# Swaps in a minibinder against an McrC family protein

The target is an McrC family protein from Enterobacteriaceae, possibly a single domain of it.

Target sequence: MEESPSPCRLKSGGKGRRKAKALGTPEGLAASHSGTRKYLATRDDESQQFQLRPDIAFIDDYGVPQMIADAKWKLLNEADRKPGISSSDMYQLYTYTGRYKVDNLQLIYPAQAGLLHQYNYTLQGSNAPKLAVKRLR

Starting binder sequence: ERRRTRFRVVVRLRRDGRDPPLTLFTVPDASTDQMSVATDALVDVLEALRNGRDPEAAIASVKRRASR

Structure prediction before any mutation:
């Protein structure tokens, strides 16, 4: 008997080449080596869920992230005491510190006024991670 | 002492339906200057994608800047 390998092939609505995503490449192993593929939680069925997707990561030769940054496409508001940074953006960066164990983070905003300012935060908690909020030049 | 800690710079280009390709290049030392230049250039890549431009040209430009 030949085994037709089509166990997960029930979907006929696929828009073409599903299994092209066959992660048989060495990248399946190297995905953790890239240092950015991590999940926030493991469910009770042992699946990993809530994948973290940082925009930018600097990863050393040992595969360890040393800095993580996100880019935001909204303007800061310097009249606001939190200069327009949303709480959810801060929660996301805080999550990066815990899951990636980085203590150097950046949050980058566009600067349409042409004024370059940097705000520096120390996040509460162990290791006191540093966050630089920067505007593009 | 010539301690070279190279850093791979990884950018996630978000696309619906598929994981975006990761663009990798290295910087010879993650000095503050090199990280700042690389970060600024990578934001250009992200901005090009948001504006519907071809990301390959922006990626090539980033790689040229990182190698000088």
């Amino acid at each position: 008997m030949e085994e037709s390998p089509s166990p997960c092939r029930l979907k006929s609505g696929g828009k073409g080449r599903r299994k092209a995503k066959a992660l048989g490449t060495p990248e399946g192993l190297a995905a953790s080596h890239s240092g950015t593929r991590k999940y926030l939680a493991t469910r009770d069925d042992e699946s990993q869920q809530f994948q973290l997707r940082p925009d930018i990561a600097f990863i050393d030769d040992y595969g360890v992230p040393q800095m993580i940054a996100d880019a935001k496409w909204k303007l800061l508001n310097e009249a606001d005491r939190k200069p327009g940074i949303s709480s959810s953006d801060m929660y996301q960066l805080y999550t990066y510190t815990g899951r990636y164990k980085v203590d150097n983070l950046q949050l980058i905003y566009p600067a349409q006024a042409g004024l370059l300012h940097q705000y520096n935060y120390t996040l509460q908690g162990s290791n006191a991670p540093k966050l630089a909020v920067k505007r593009l030049r | 002492e010539r301690r070279r800690t190279r850093f791979r710079v990884v950018v996630r280009l978000r696309r619906d339906g598929r994981d975006p390709p990761l663009t990798l290049f290295t910087v010879p030392d993650a000095s503050t200057d090199q990280m700042s230049v690389a970060t600024d250039a990578l934001v250009d890549v992200l901005e090009a994608l948001r504006n519907g431009r071809d990301p390959e040209a922006a990626i090539a430009s980033v790689k040229r800047r990182a190698s000088r």

All structures and binding effects described here are computed, not measured.

## Trial 1: Phe7 to Trp, Arg12 to Ala, Leu42 to Tyr

Swapping Phe7 to Trp and Arg12 to Ala in the binder's first strand, with Leu42 to Tyr in its helix, gives a predicted loss. Originally, Phe7 rests against target Phe58, Ile59, Asp60 and Gln66, Arg12 meets target Arg53 and Asp55, and Leu42 touches target Ile56. The variant cannot be placed reliably, so the cause is unclear. The starting sequence remains the working design.

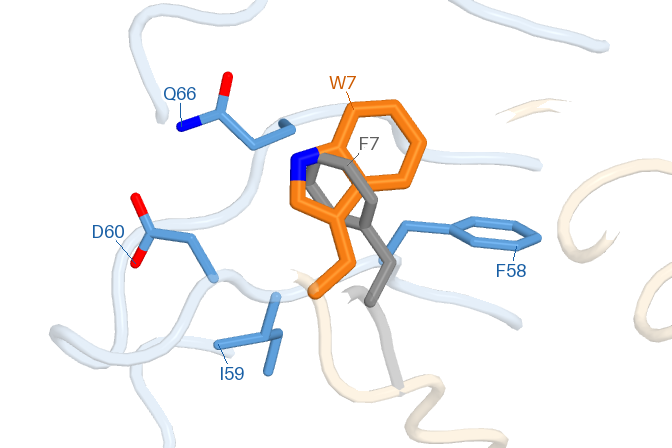
Binder Phe7 to Trp, old side chain gray and new orange, with target Phe58, Ile59, Asp60 and Gln66 in blue. Only one of the repeated predictions is pictured each time, with dashes for its possible hydrogen bonds; only those that persist from model to model count as bonds in the text.

## Trial 2: Glu47 to Arg

With Glu47 to Arg in the helix, the binder is less likely to bind, by the model. Glu47 lies against target Trp73, whereas the variant has no dependable placement. A longer, positive side chain may suit this spot poorly. Glu47 stays.

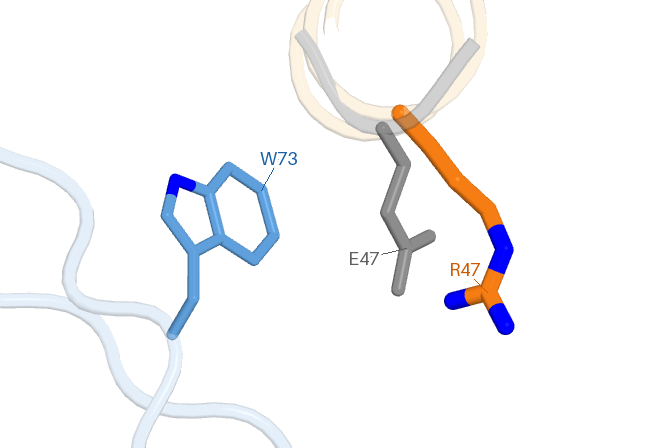
Binder Glu47 to Arg beside target Trp73, with the variant overlaid on the earlier pose.

## Trial 3: Val9 to Ile

Val9 to Ile, in the binder's first strand, is predicted to diminish binding. Valine sits against target Phe58, and with isoleucine the complex becomes uncertain. Both are hydrophobic and beta-branched, so the result suggests little room for an extra carbon. The swap is dropped.

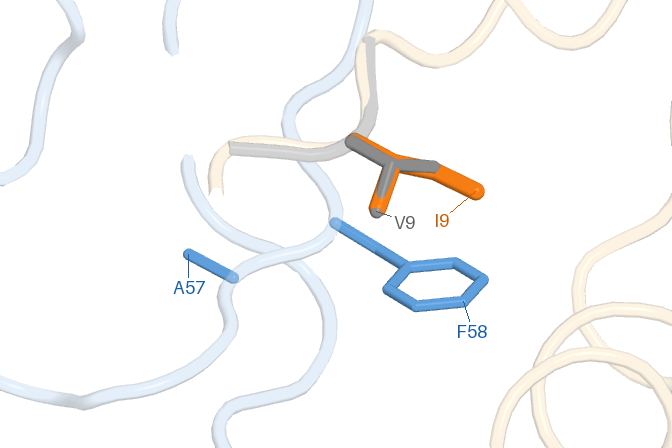
Binder Val9 to Ile near target Ala57 and Phe58.

## Trial 4: Glu47 to Ala

Changing the binder's Glu47 to Ala leaves predicted binding about level. The pose shifts, and alanine only grazes target Trp73. Glutamate's fuller contact thus seems dispensable, and arginine's earlier loss probably reflects what it adds. The working design keeps Glu47.

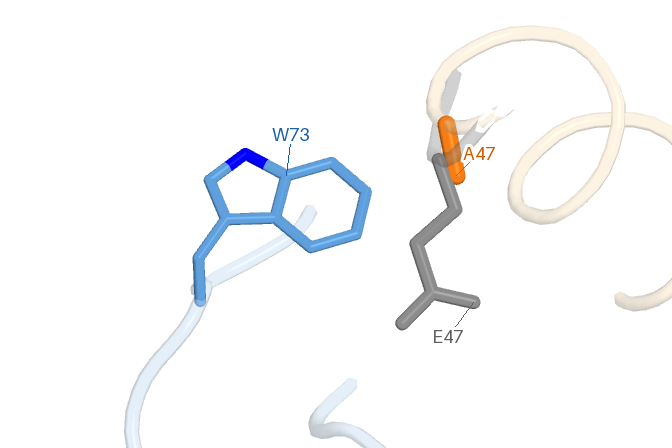
Binder Glu47 to Ala beside target Trp73, with the old binder overlaid on the new pose.

## Trial 5: Arg12 to Tyr, Asp40 to His, Val43 to Ala

Arg12 to Tyr in the first strand, plus Asp40 to His and Val43 to Ala in the helix, makes a poorer predicted binder. Beforehand, Arg12 pairs its backbone with target Asp55, Asp40 skims target Leu136 and Arg137, and Val43 nestles against target Ile108 and Leu136. Shrinking Val43 could cost hydrophobic contact, but no trustworthy complex emerges to show this. None is kept.

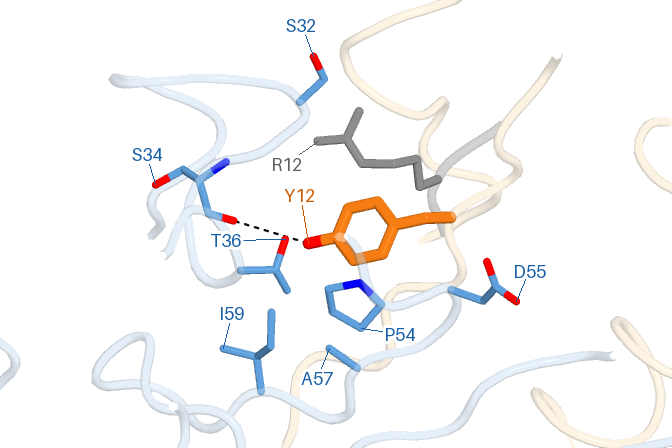
Binder Arg12 to Tyr among target Ser34, Thr36, Pro54 and Asp55.

## Trial 6: Arg8 to Asp, Val9 to Ile, Val10 to Ile

The first-strand combination of Arg8 to Asp, Val9 to Ile and Val10 to Ile is inferior by the score and is discarded. Binder Arg8 and Val10 originally form backbone hydrogen bonds with target Ile59 and Ala57, as neighboring strands do in a sheet. The variant's position is unresolved. Val9 to Ile, already unfavorable alone, could account for the result.

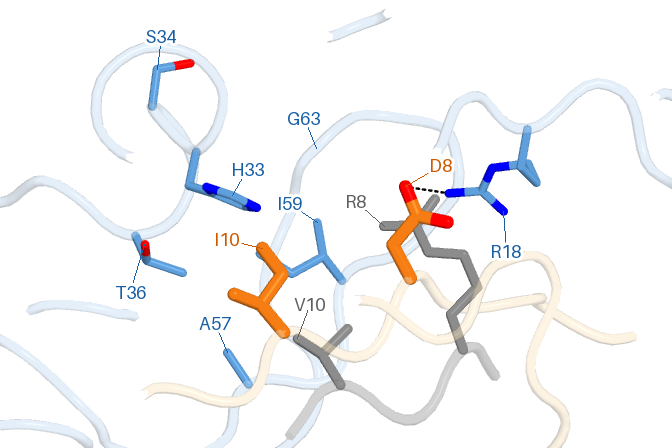
Binder Arg8 to Asp and Val10 to Ile near target Ser34, Thr36, Ala57 and Ile59.

## Trial 7: Arg8 to Lys, Val9 to Pro, Val43 to His

Arg8 to Lys, Val9 to Pro and Val43 to His together bring a predicted loss. The old contacts, with target Ile59, Phe58, Ile108 and Leu136, give way to an uncertain arrangement. Proline may distort the binder's strand, and the helix's polar histidine may fit badly among hydrophobic neighbors, but neither is tested alone. The working design stands.

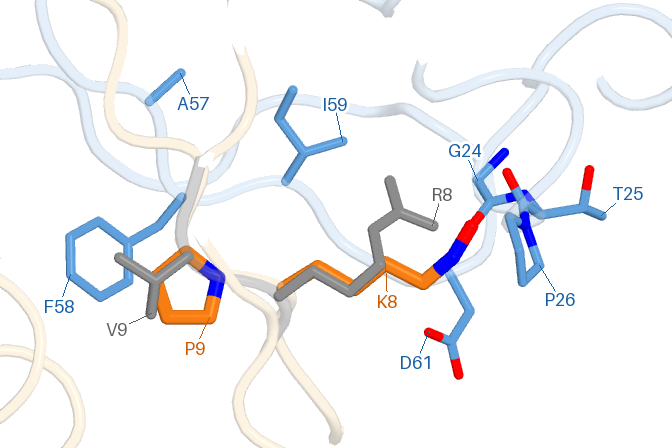
Binder Arg8 to Lys and Val9 to Pro near target Ala57, Phe58, Ile59 and Asp61.

## Trial 8: Pro20 to Val, Thr39 to Ala

Pro20 to Val in the second strand and Thr39 to Ala in the helix are predicted to boost binding. Binder position 20 has no lasting target contact either way. Thr39 presses on target Ile108, while alanine lightly brushes target Ile56, Phe58, Met67, Ala69 and Ile108. As the pose shifts, binder Asp19, Pro21 and Met35 reach target Arg53, Ser34 and Gln66, respectively.

A smaller, nonpolar side chain may let the helix settle over this hydrophobic patch, though removing a strand proline could also help. Both swaps enter the working design.

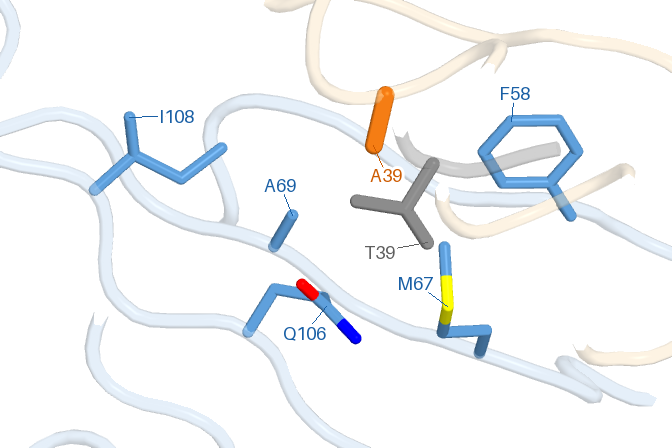
Binder Thr39 to Ala facing target Phe58, Met67, Ala69 and Ile108.

## Trial 9: Asp40 to Tyr

The helix swap Asp40 to Tyr causes a large predicted loss. In the working design, Asp40 forms a salt bridge with target Lys134 and touches target Leu136. Tyrosine touches both but lacks the charge. The binder also moves, separating its Phe7 and Leu42 from target Phe58 and its Val43 from target Ile108. Lost charge pairing and added bulk are both plausible causes. Asp40 stays.

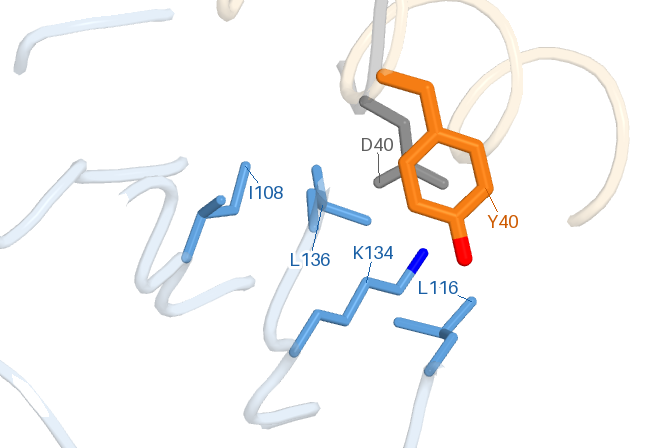
Binder Asp40 to Tyr near target Ile108, Lys134 and Leu136.

## Trial 10: Asp16 to Arg, Pro21 to Glu, Met35 to Leu

Asp16 to Arg in a loop, Pro21 to Glu in the second strand and Met35 to Leu in the helix make a far better predicted binder. Where proline simply touches target Ser34, Glu21 hydrogen-bonds to target Ser34 and Thr36, consistent with a carboxylate suiting this polar loop. Leu35 retains target Phe58 and Met67 but releases Gln66. Position 16 has no stable target partner before or after.

In the shifted pose, binder Ala39 gains contact with target Phe58, while binder Arg14 approaches the like-charged target Arg53. Binder Arg12 loses a salt bridge to target Asp55, and binder Arg8 a hydrogen bond to target Ser34. The new hydrogen bonds may contribute, but the credit cannot be divided. All three swaps carry forward.

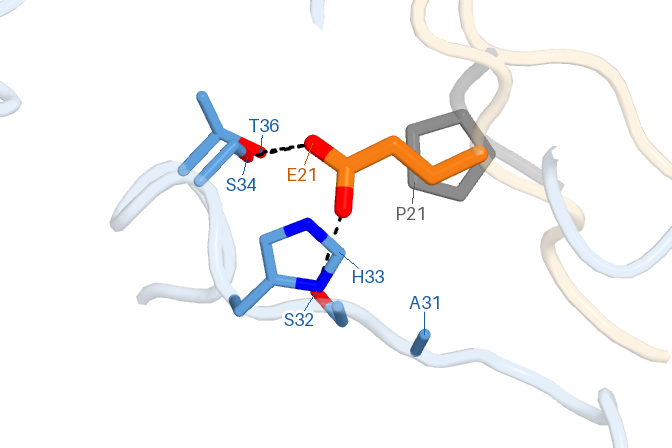
Binder Pro21 to Glu beside target His33, Ser34 and Thr36.

## Trial 11: Thr23 to Pro, Thr32 to Pro, Leu35 to Met

With Thr23 to Pro, Thr32 to Pro and Leu35 to Met, the binder is much less likely to bind, by the model. The pose changes, position 32 nearly loses target Asn104, and Met35 regains target Gln66. Position 23 still lacks a consistent target contact. Proline has no backbone hydrogen to donate and may disturb the second strand or the helix, though the swaps are not separated. All are dropped.

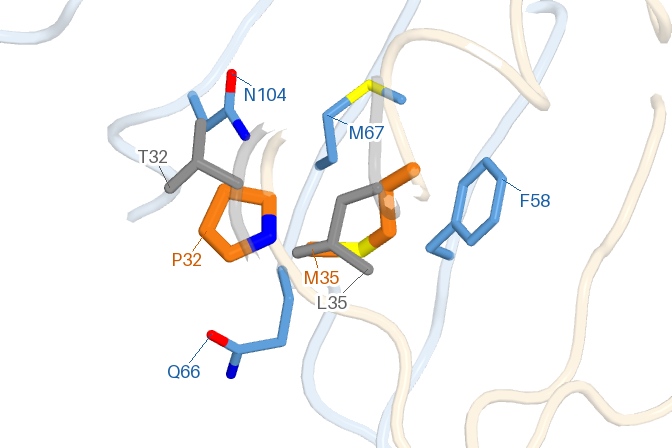
Binder Leu35 to Met and Thr32 to Pro with target Phe58, Gln66, Met67 and Asn104.

## Trial 12: Ala38 to Leu

Ala38 to Leu, in the helix, yields a predicted gain. Both side chains meet target Phe58, but leucine presumably covers the aromatic ring more fully. The binder repositions so that its Val43 and Glu47 meet target Trp73, while its Leu46 leaves that ring and its Val43 leaves target Leu136. Leu38 joins the working design.

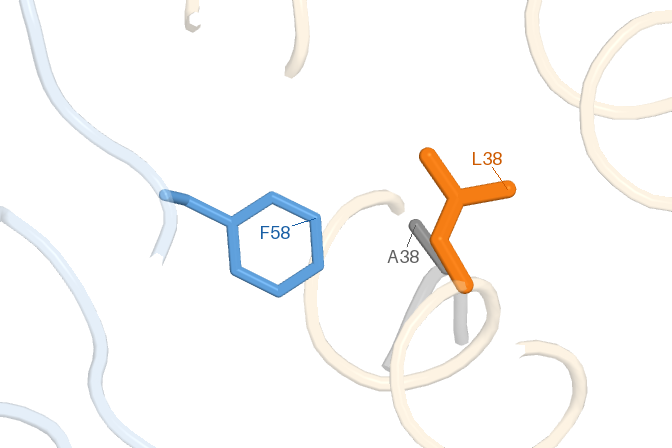
Binder Ala38 to Leu beside target Phe58.

## Trial 13: Arg12 to Asn, Arg18 to Glu

The strand swaps Arg12 to Asn and Arg18 to Glu are predicted to diminish binding sharply. Despite lying near the positive target Arg37, binder Arg12 hydrogen-bonds to the backbone of target Leu52, leans on target Arg53 and pairs backbones with target Asp55. Binder Arg18 has no persistent target contact. The variant finds no convincing placement, perhaps because asparagine lacks arginine's reach. Neither swap is kept.

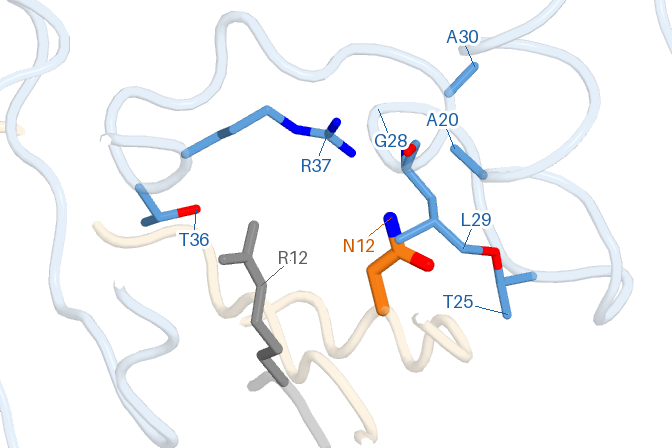
Binder Arg12 to Asn, overlaid on the earlier pose, near target Leu29, Thr36 and Arg37.

## Trial 14: Arg14 to Gln, Val20 to Met

Arg14 to Gln and Val20 to Met, one in each strand, are about even with the working design by the score. Glutamine removes a positive charge near target Arg53, position 20 remains without a regular target partner, and binder Val43 regains target Leu136. The like-charge pairing apparently costs little. Neither swap is adopted.

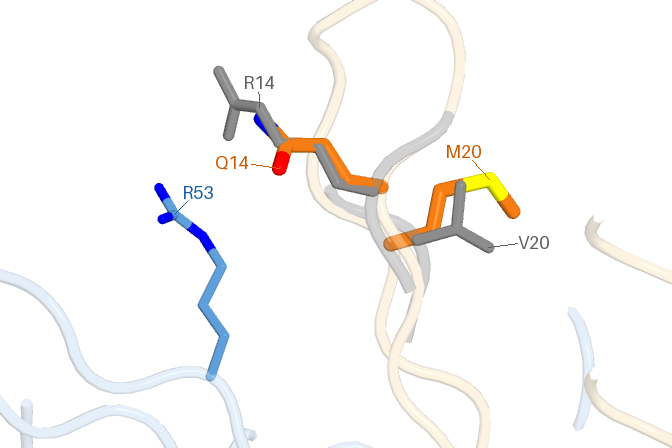
Binder Arg14 to Gln and Val20 to Met with target Arg53, the old binder overlaid on the new pose.

## Trial 15: Arg3 to Ile

Swapping the binder's Arg3 to Ile makes little predicted difference. Although the pose moves, neither side chain engages the target consistently, which suggests this loop position matters little to the interface. Arg3 stays.

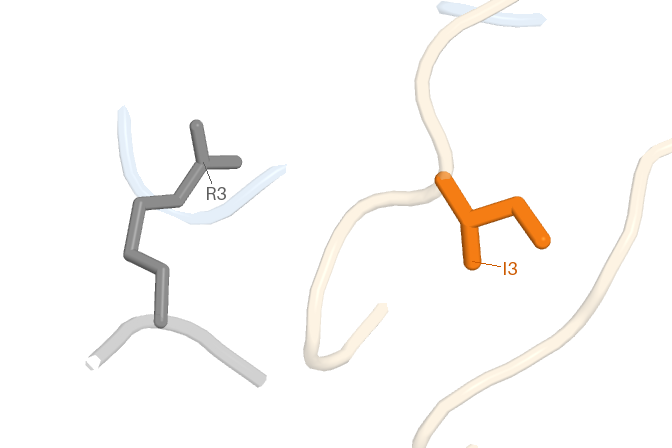
Binder Arg3 to Ile, the old binder overlaid on the new pose, with no target residue near enough to draw.

## Trial 16: Arg12 to Phe, Leu35 to Met, Ala41 to Gly

Arg12 to Phe in the first strand, with Leu35 to Met and Ala41 to Gly in the helix, gives a much poorer predicted binder. No reliable complex is found. Phenylalanine cannot reproduce arginine's side-chain hydrogen bond to target Leu52, and methionine may fit target Phe58 and Met67 differently. Ala41 has no firm target contact, but glycine could loosen the helix. Any of these might contribute, and all are rejected.

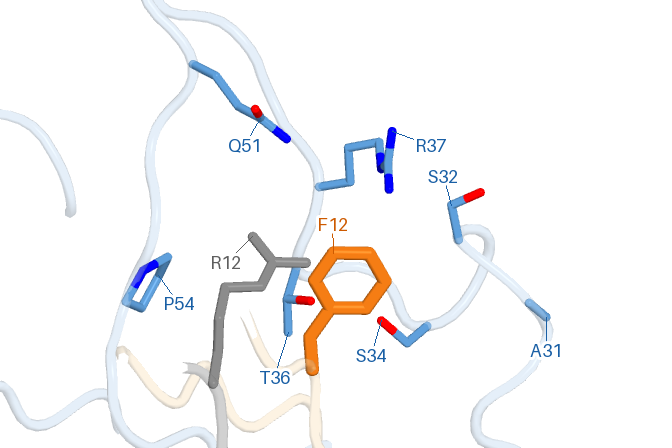
Binder Arg12 to Phe, overlaid on the earlier pose, near target Thr36, Arg37, Gln51 and Pro54.

## Trial 17: Val10 to Ile, Arg18 to Glu

With the strand swaps Val10 to Ile and Arg18 to Glu, the binder is about as likely to bind, by the model. Ile10 preserves the backbone hydrogen bond to target Ala57 but loses valine's contact with target Ile59. Position 18 gains no steady partner. Backbone pairing may be what counts at position 10. The working design is unchanged.

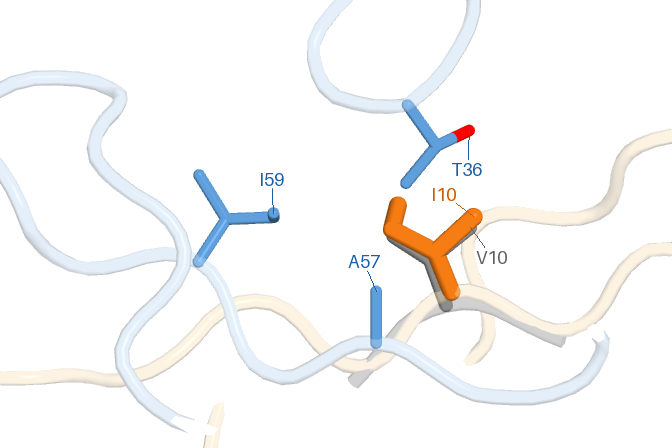
Binder Val10 to Ile near target Thr36, Ala57 and Ile59.

## Trial 18: Arg18 to Glu

Alone, Arg18 to Glu leaves predicted binding essentially unchanged and is not adopted. The pose shifts, but neither residue at this second-strand position holds on to the target. This points to Arg12 to Asn as the likely source of the large loss in trial 13, although the two swaps could interact.

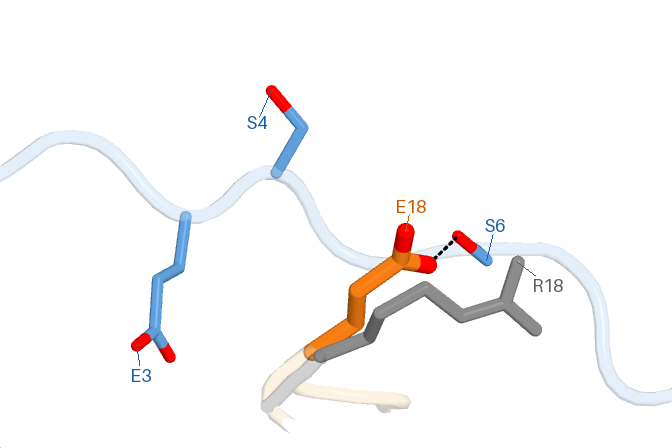
Binder Arg18 to Glu with target Glu3, Ser4 and Ser6, the old binder overlaid on the new pose.

## The final design

The best design is the working design from trial 12, carrying Asp16 to Arg, Pro20 to Val, Pro21 to Glu, Met35 to Leu, Ala38 to Leu and Thr39 to Ala. It is a far better predicted binder than the start, and its interface is modelled with confidence.

Final binder sequence: ERRRTRFRVVVRLRRRGRDVELTLFTVPDASTDQLSVLADALVDVLEALRNGRDPEAAIASVKRRASR

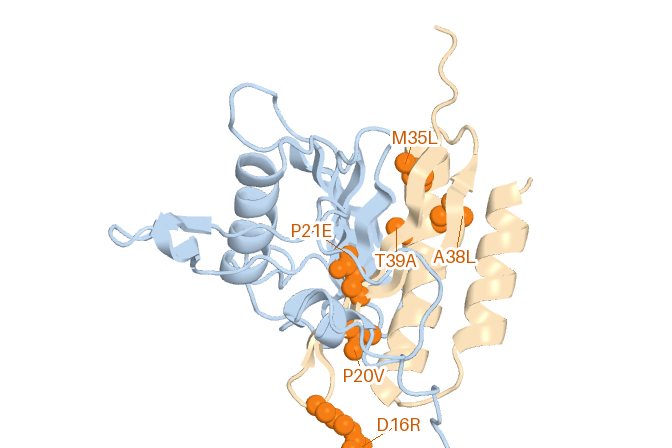
The whole final complex, target pale blue and binder pale orange, with side chains that differ from the start as orange spheres.

## What this target wants from a binder

The predictions favor a strand whose backbone, at binder positions 8, 10 and 12, pairs with target Ile59, Ala57 and Asp55. Along it, binder Phe7 and Val9 supply hydrophobic contact with target Phe58, and binder Arg6 forms a salt bridge with target Asp61. Arginine appears worth keeping at 12: every variant replacing it is a predicted loss, though each includes other swaps.

On the helix, they favor leucine at 38 against target Phe58, alongside binder Leu35 and a small Ala39, both supported only in combinations. Hydrophobic binder residues at 42, 43 and 46 extend the interface over target Ile56, Trp73 and Ile108. At the polar edges, acidic binder residues fit the modelled complex: Asp40 with target Lys134, Asp19 with target Arg53, and Glu21 with target Ser34 and Thr36.

The predictions argue against isoleucine at binder position 9, tyrosine at 40 and arginine at 47, and less directly against new prolines or glycine in the strands and helix. Changing the charge at binder positions 3, 14 or 18 offers little predicted benefit.